A phenylalanine sits between two arginines along a strand of ATP-dependent RNA helicase A, setting an aromatic ring amid positive charge. This protein was the target for a nanobody. All structures and binding outcomes described here were computed, not measured.

Target sequence: MKEEQEVQATLESEEVDLNAGLHGNWTLENAKARLNQYFQKEKIQGEYKYTQVGPDHNRSFIAEMTIYIKQLGRRIFAREHGSNKKLAAQSCALSLVRQLYHLGVVEAYSGLTK

Starting nanobody: EVQLVESGGGTVQPGGSLRLSCEVSGTSLSNILHGWDRQAPGKQRELVATILISGGTNYADSVKGRFAISRDKDKNTVYLEMNNLKPEDTAVYYCDVVRLLRPLGLSITSWGQGTQVTVSS

Co-folded model of the target and the binder:
Amino acid sequence: MKEEQEVQATLESEEVDLNAGLHGNWTLENAKARLNQYFQKEKIQGEYKYTQVGPDHNRSFIAEMTIYIKQLGRRIFAREHGSNKKLAAQSCALSLVRQLYHLGVVEAYSGLTK
Amino acid sequence: EVQLVESGGGTVQPGGSLRLSCEVSGTSLSNILHGWDRQAPGKQRELVATILISGGTNYADSVKGRFAISRDKDKNTVYLEMNNLKPEDTAVYYCDVVRLLRPLGLSITSWGQGTQVTVSS
Repeated sequence: MKEEQEVQATLESEEVDLNAGLHGNWTLENAKARLNQYFQKEKIQGEYKYTQVGPDHNRSFIAEMTIYIKQLGRRIFAREHGSNKKLAAQSCALSLVRQLYHLGVVEAYSGLTK
Repeated sequence: EVQLVESGGGTVQPGGSLRLSCEVSGTSLSNILHGWDRQAPGKQRELVATILISGGTNYADSVKGRFAISRDKDKNTVYLEMNNLKPEDTAVYYCDVVRLLRPLGLSITSWGQGTQVTVSS
């Protein structure tokens, strides 16, 4: 099934920011604040759901979040890894903001990333 | 190709219960989020329920405490149990799945064709 390709490769966080130009210049550094602004404007709550993985002394985290975009009748979803909850949440927020950008809901980042 | 088949709709009296089913085929279930939306006549499509890969659930305020989403991983089936149904729950109910595309951090949504739920006295 060609249209059901699943990409198994996971890029490290370093490569995620290298591709920022393809995704409205949104990066790990700037996305979470923008996502919080989106929640405030839309008067919705976003909650990260965390799953702890790995052995006790080498733990990492997966953060998940979904947003329902009422104006589009569409659900988006992010699930990202991090070495702690904060970093996992940062990556999760970046995925969501980039998806919102590609859907035309959020603008490109206009800061000093040039 | 992802296919979603909803079933379990019908007509019920107020206060009644229904269990909707959504069978998913044609995809790997890795990184799949499941949900239910609905659309009443003359209204916009709205969120009903979501279940995350981790099993966490979210509900629209209008259905909290009355509806429950669940998943049977062995059957690739997602359910919506609807209790204490009200006339305002009358709608076409759509199952959806959201697949993540890595490494791009994008998602693709697929929807079923819907199943009718009618709550009438």

Numbering is sequential along each chain, not by antibody convention. Each design was made from, and compared with, the best nanobody so far, called the reference.

The first design combined I53Y in CDR2 with R102Y and L104F in CDR3. The starting nanobody had no reliable placement on the target, so the old contacts were unknown. Predicted affinity came out behind the reference. The placement stayed uncertain, offering no explanation.

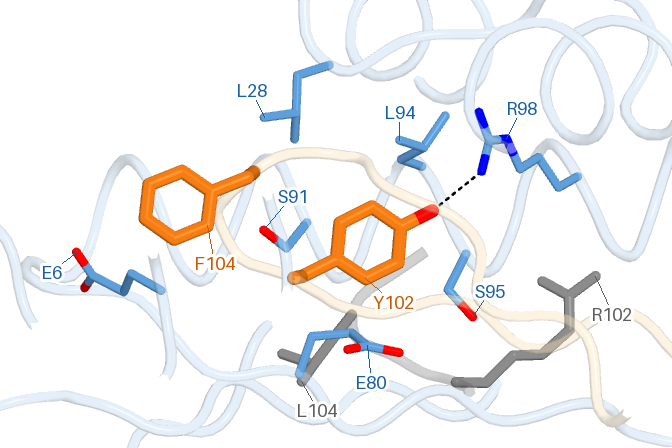
R102Y and L104F near target E80, L94 and R98, with the old binder overlaid on the new pose (old side chains gray, new orange, target blue). In every panel, a dashed line is a polar contact in that particular model; the discussion ignores those that don't recur across predictions.

G26Q, L33R and L100I likewise replaced residues with unknown partners. With these in place, modelled binding fell. Again, no dependable complex emerged to show why.

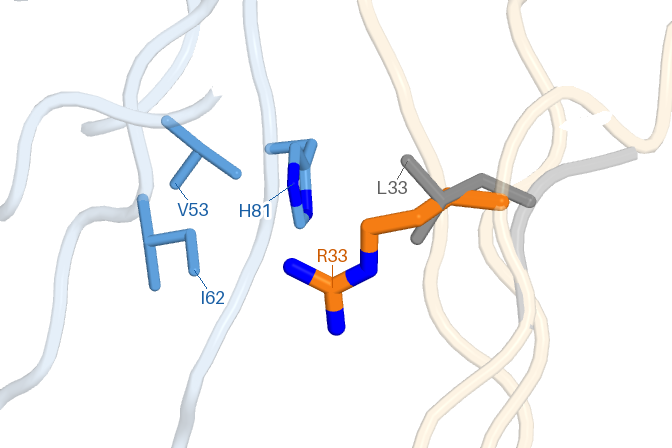
L33R near target V53, I62 and H81, with the old binder overlaid on the new pose.

I32V, N58E and R102G altered one residue in each CDR, none with known contacts. The predicted consequence for complex formation was a large gain, and this design became the reference. In the now credible pose, binder E58 grazed target K49 and T66, while V32 and G102 made no lasting contact. Attraction to the lysine may have helped, but no change was tested alone.

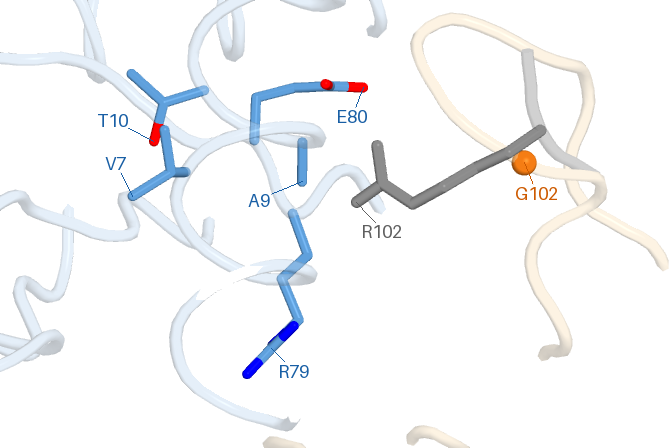
R102G near target V7, A9, T10, R79 and E80.

G102R restored the arginine at a position without contacts, and T109Q replaced a threonine that hydrogen-bonded to target R74 and the R75 backbone. The computed estimate was that binding hardly changed. Binder Q109 kept the backbone bond and lay against both arginines, while R102 brushed target R79 and E80. Glycine at 102 therefore seemed dispensable.

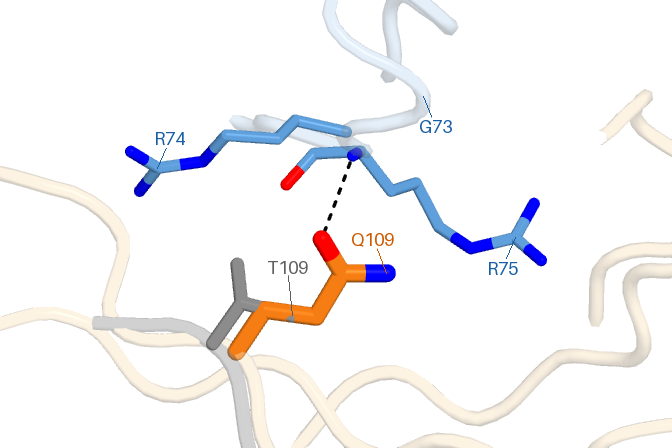
T109Q beside target G73, R74 and R75.

L33M and L100H replaced two leucines lying against target F77, the first also touching T66 and R75, the second R79. Carrying both, the nanobody was predicted to bind far worse than the reference. Its pose became uncertain, perhaps because longer methionine or polar histidine fitted poorly around the ring.

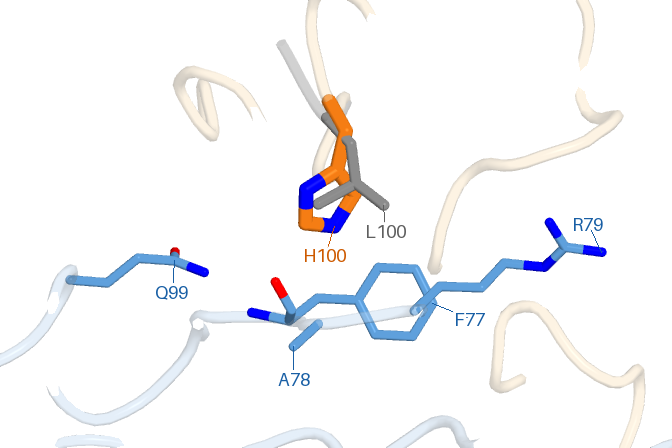
L100H overlaid on the earlier pose, near target F77, A78, R79 and Q99.

V32S, P103G and T109E came next. Binder V32 had no steady partner, P103 skimmed target E12 and E80, and T109 bonded to target R74 and R75. Predicted affinity came out about even. Like glutamine, E109 rested on both arginines and kept the bond to the R75 backbone, but its complementary charge brought no evident advantage in this combination.

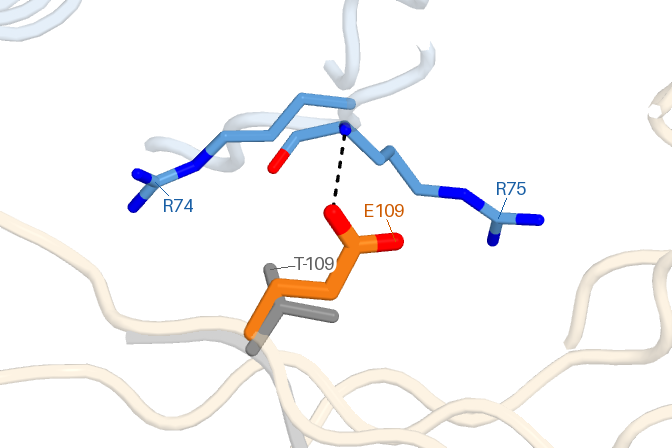
T109E beside target R74 and R75, with the old binder overlaid on the new pose.

L52H, L100E and L106I changed leucines that touched, respectively, target K49, T66 and F77; F77 and R79; and Q99 and H102. With these in place, modelled binding stayed level. Binder H52 hydrogen-bonded to target T66, I106 met target H102 and L103, and E100 scarcely reached target F77. New hydrogen bonds, including those from binder S107, may have offset lost nonpolar packing.

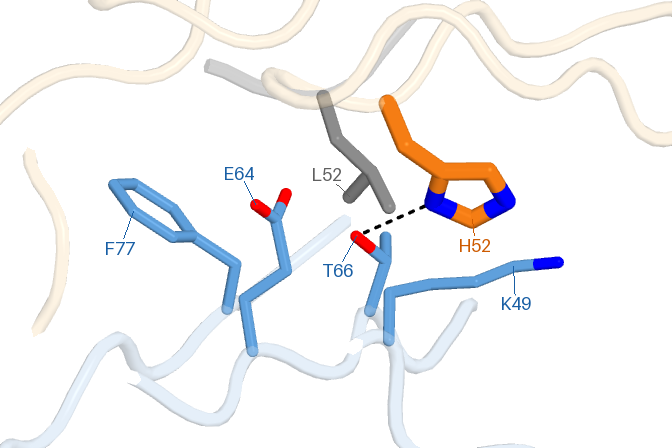
L52H among target K49, E64, T66 and F77.

G35L, L100I and G105R altered a glycine grazing target R75, the leucine on target F77 and R79, and a glycine grazing target S95 and Q99. The predicted consequence was a large loss. No reliable pose remained, possibly because the glycine sites lacked room for bulky side chains.

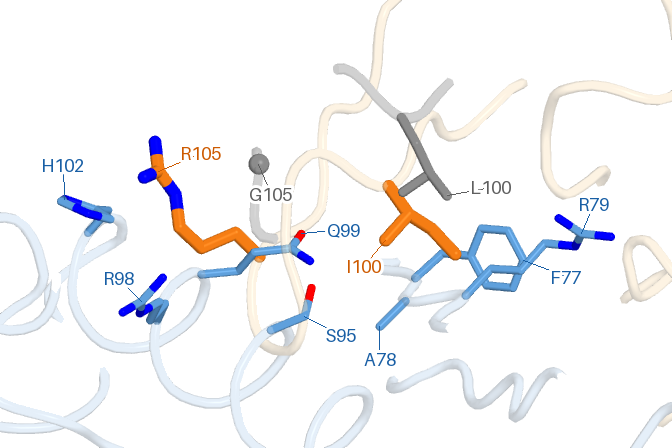
G105R and L100I overlaid on the earlier pose, near target F77, R79, S95 and Q99.

L33R and P103F replaced the leucine against target T66, R75 and F77 and the proline near target E12 and E80. The calculations suggested much weaker binding. The complex could not be placed with confidence; an arginine beside target R75 could plausibly cause both crowding and repulsion.

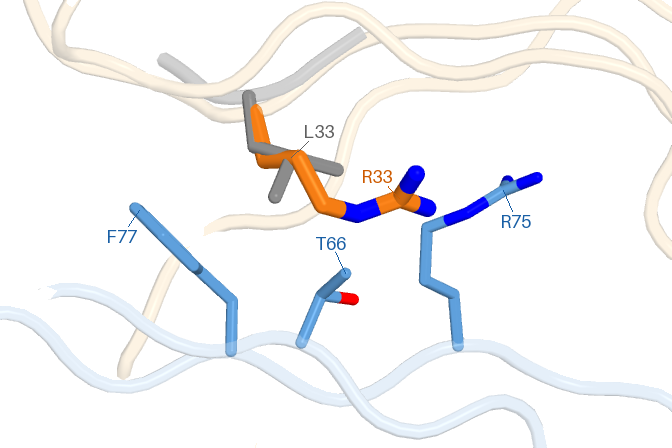
L33R overlaid on the earlier pose, beside target T66, R75 and F77.

L33E changed the same leucine, while T50S and S54F replaced residues hydrogen-bonded to target R75 and E64, respectively. Carrying these, the nanobody was expected to bind far worse. Its contacts were unresolved. Phenylalanine lacks serine's bonding hydroxyl, though a charge beside target F77 could also have been costly.

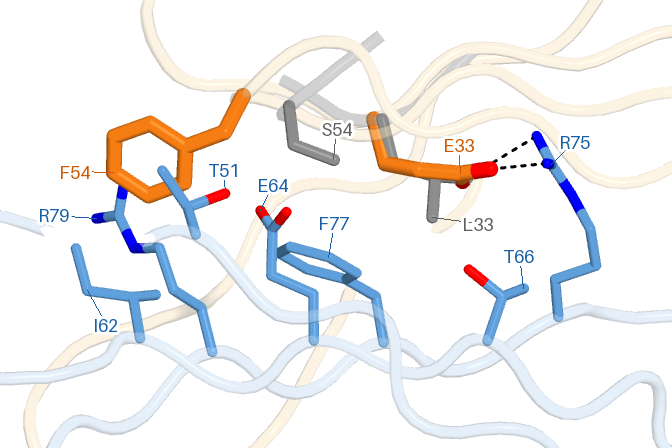
S54F and L33E near target E64, T66, R75 and F77.

G35N and P103L altered light contacts with target R75 and with E12 and E80, while L104I replaced a leucine nestled among target V16, E80, S91, L94 and S95. Predicted affinity came out far behind. No trustworthy pose survived, perhaps through crowding at binder position 35 or a reshaped CDR3.

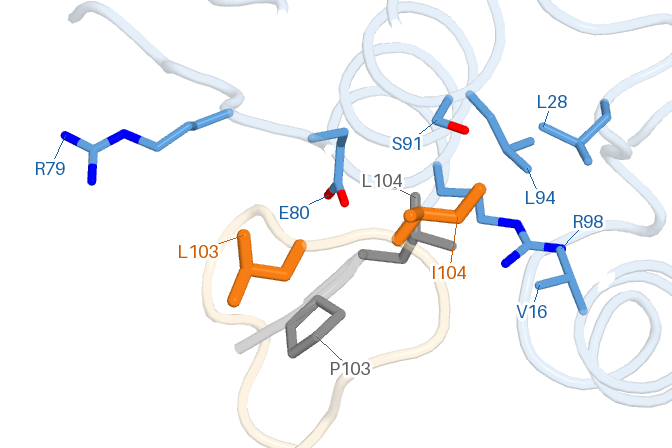
L104I and P103L near target V16, E80, S91 and L94.

H34L and G56A changed two residues without steady target contacts. With these in place, modelled binding rose, and both were carried into a new reference. Binder A56 now leaned on target K49, while L52 drew away from target K49 and T66. The added methyl group may have supplied useful packing, although L34, still without a partner, could have acted indirectly.

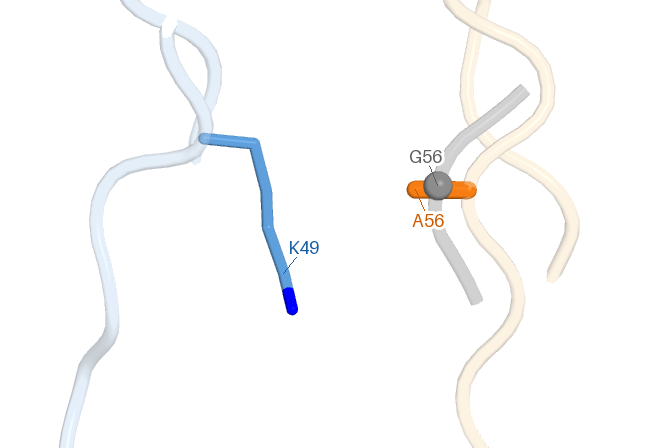
G56A beside target K49.

L52H, D96N and L106F replaced a leucine on target E64 and F77, an aspartate salt-bridged to target R75, and a leucine on target Q99 and H102. The computed consequence was a large loss, with no dependable pose. Because histidine at 52 had been tolerated in another combination, the missing charge or the bulkier residue at 106 seemed the likelier cause.

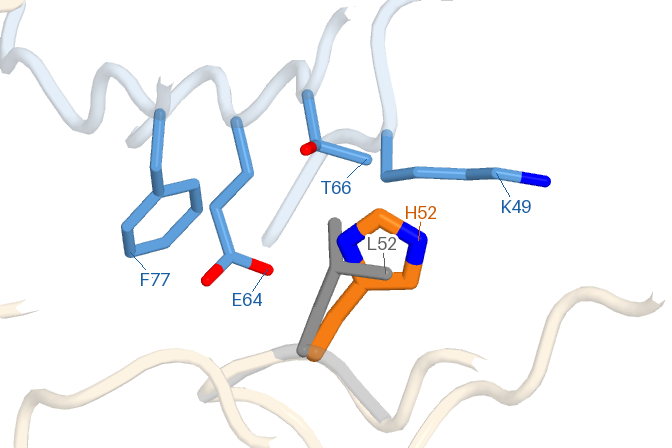
L52H overlaid on the earlier pose, among target K49, E64, T66 and F77.

L33I, L52Y and S54R changed two leucines touching target F77 and the serine bonded to target E64. The estimate was that binding weakened greatly. The new contacts could not be established, but altered packing around the ring and loss of the serine hydroxyl were both plausible causes.

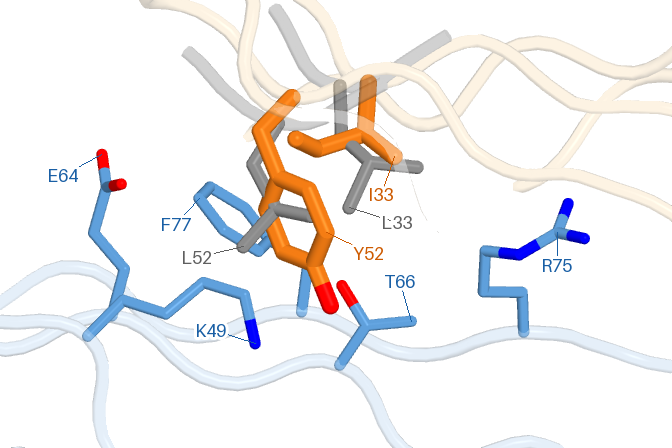
L52Y and L33I near target K49, E64, T66, R75 and F77.

D96T, L104F and G105A replaced the aspartate paired with target R75, a leucine now only grazing target R98, and a glycine whose backbone bonded to target Q99. Carrying these, the nanobody was predicted to bind far worse. Binder F104 settled among target V16, E80, S91 and L94, but T96 and A105 made only glancing contacts. The added packing apparently could not repay the lost salt bridge and hydrogen bond.

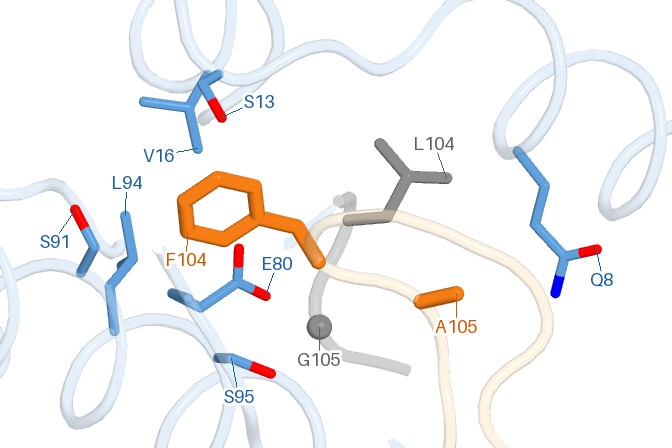
L104F and G105A near target V16, E80, S91, L94 and S95.

L33A, R99E and T109Q changed the leucine on target T66 and F77, an arginine without steady contacts, and the threonine bonded to the target R75 backbone. Predicted affinity came out ahead, making this the reference. Binder A33 still touched target F77, Q109 added packing on target R74, and L52 regained target K49 and T66, although binder D37 lost a salt bridge to R75. Alanine may have let its neighbours settle closer, and E99, though out of contact, may have suited the positive surface. Their shares could not be separated.

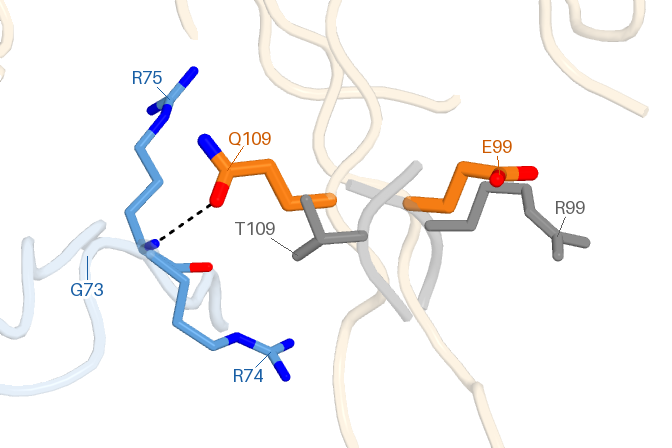
T109Q and R99E with target G73, R74 and R75.

I53G removed a side chain lying on target F77 and R79, at a position backbone-bonded to target E64, and I108T altered a slight contact with target R74. With both in place, modelled binding fell sharply. The pose became uncertain, probably because glycine gave up packing and loosened CDR2.

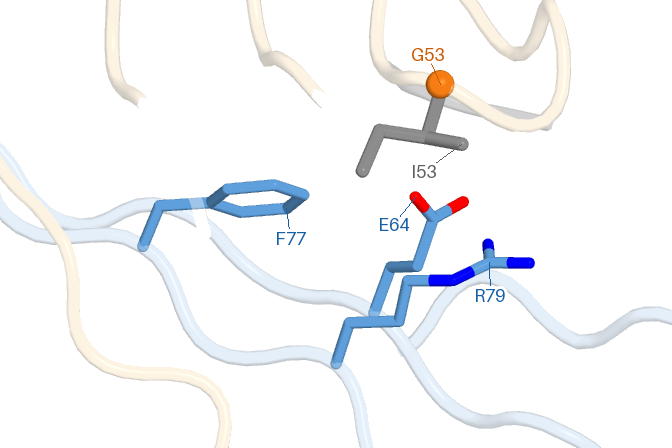
I53G overlaid on the earlier pose, near target E64, F77 and R79.

The best design overall carried I32V, L33A, H34L, G56A, N58E, R99E, R102G and T109Q. It had a confidently modelled interface and was predicted to bind far better than the start.

Its sequence: EVQLVESGGGTVQPGGSLRLSCEVSGTSLSNVALGWDRQAPGKQRELVATILISGATEYADSVKGRFAISRDKDKNTVYLEMNNLKPEDTAVYYCDVVELLGPLGLSIQSWGQGTQVTVSS

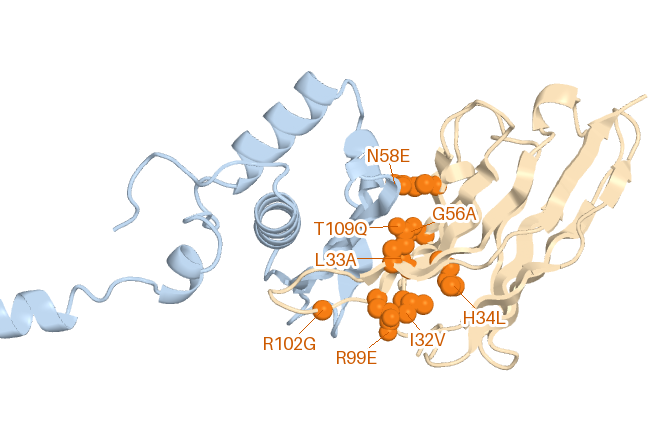
The whole final complex, with the target pale blue, the binder pale orange and side chains that differ from the start as orange spheres.

The predictions favored a binder that surrounded target F77 with aliphatic side chains: A33, L52, I53, V98 and L100. Polar residues framed this patch, with binder D96 and T50 holding target R75, S54 bonding to target E64, and S107 and Q109 bonding to the target strand's backbone. At the edges, binder A56 met target K49, and L104 and L106 covered target H102.

The predictions disfavored designs that removed the charge at binder position 96, stripped the side chain from 53, or put bulky residues at 35, 54 or 105. Position 33 accommodated leucine or alanine, whereas methionine, isoleucine and charged residues appeared only in losing designs. Since all changes came in groups, these preferences remained inferences.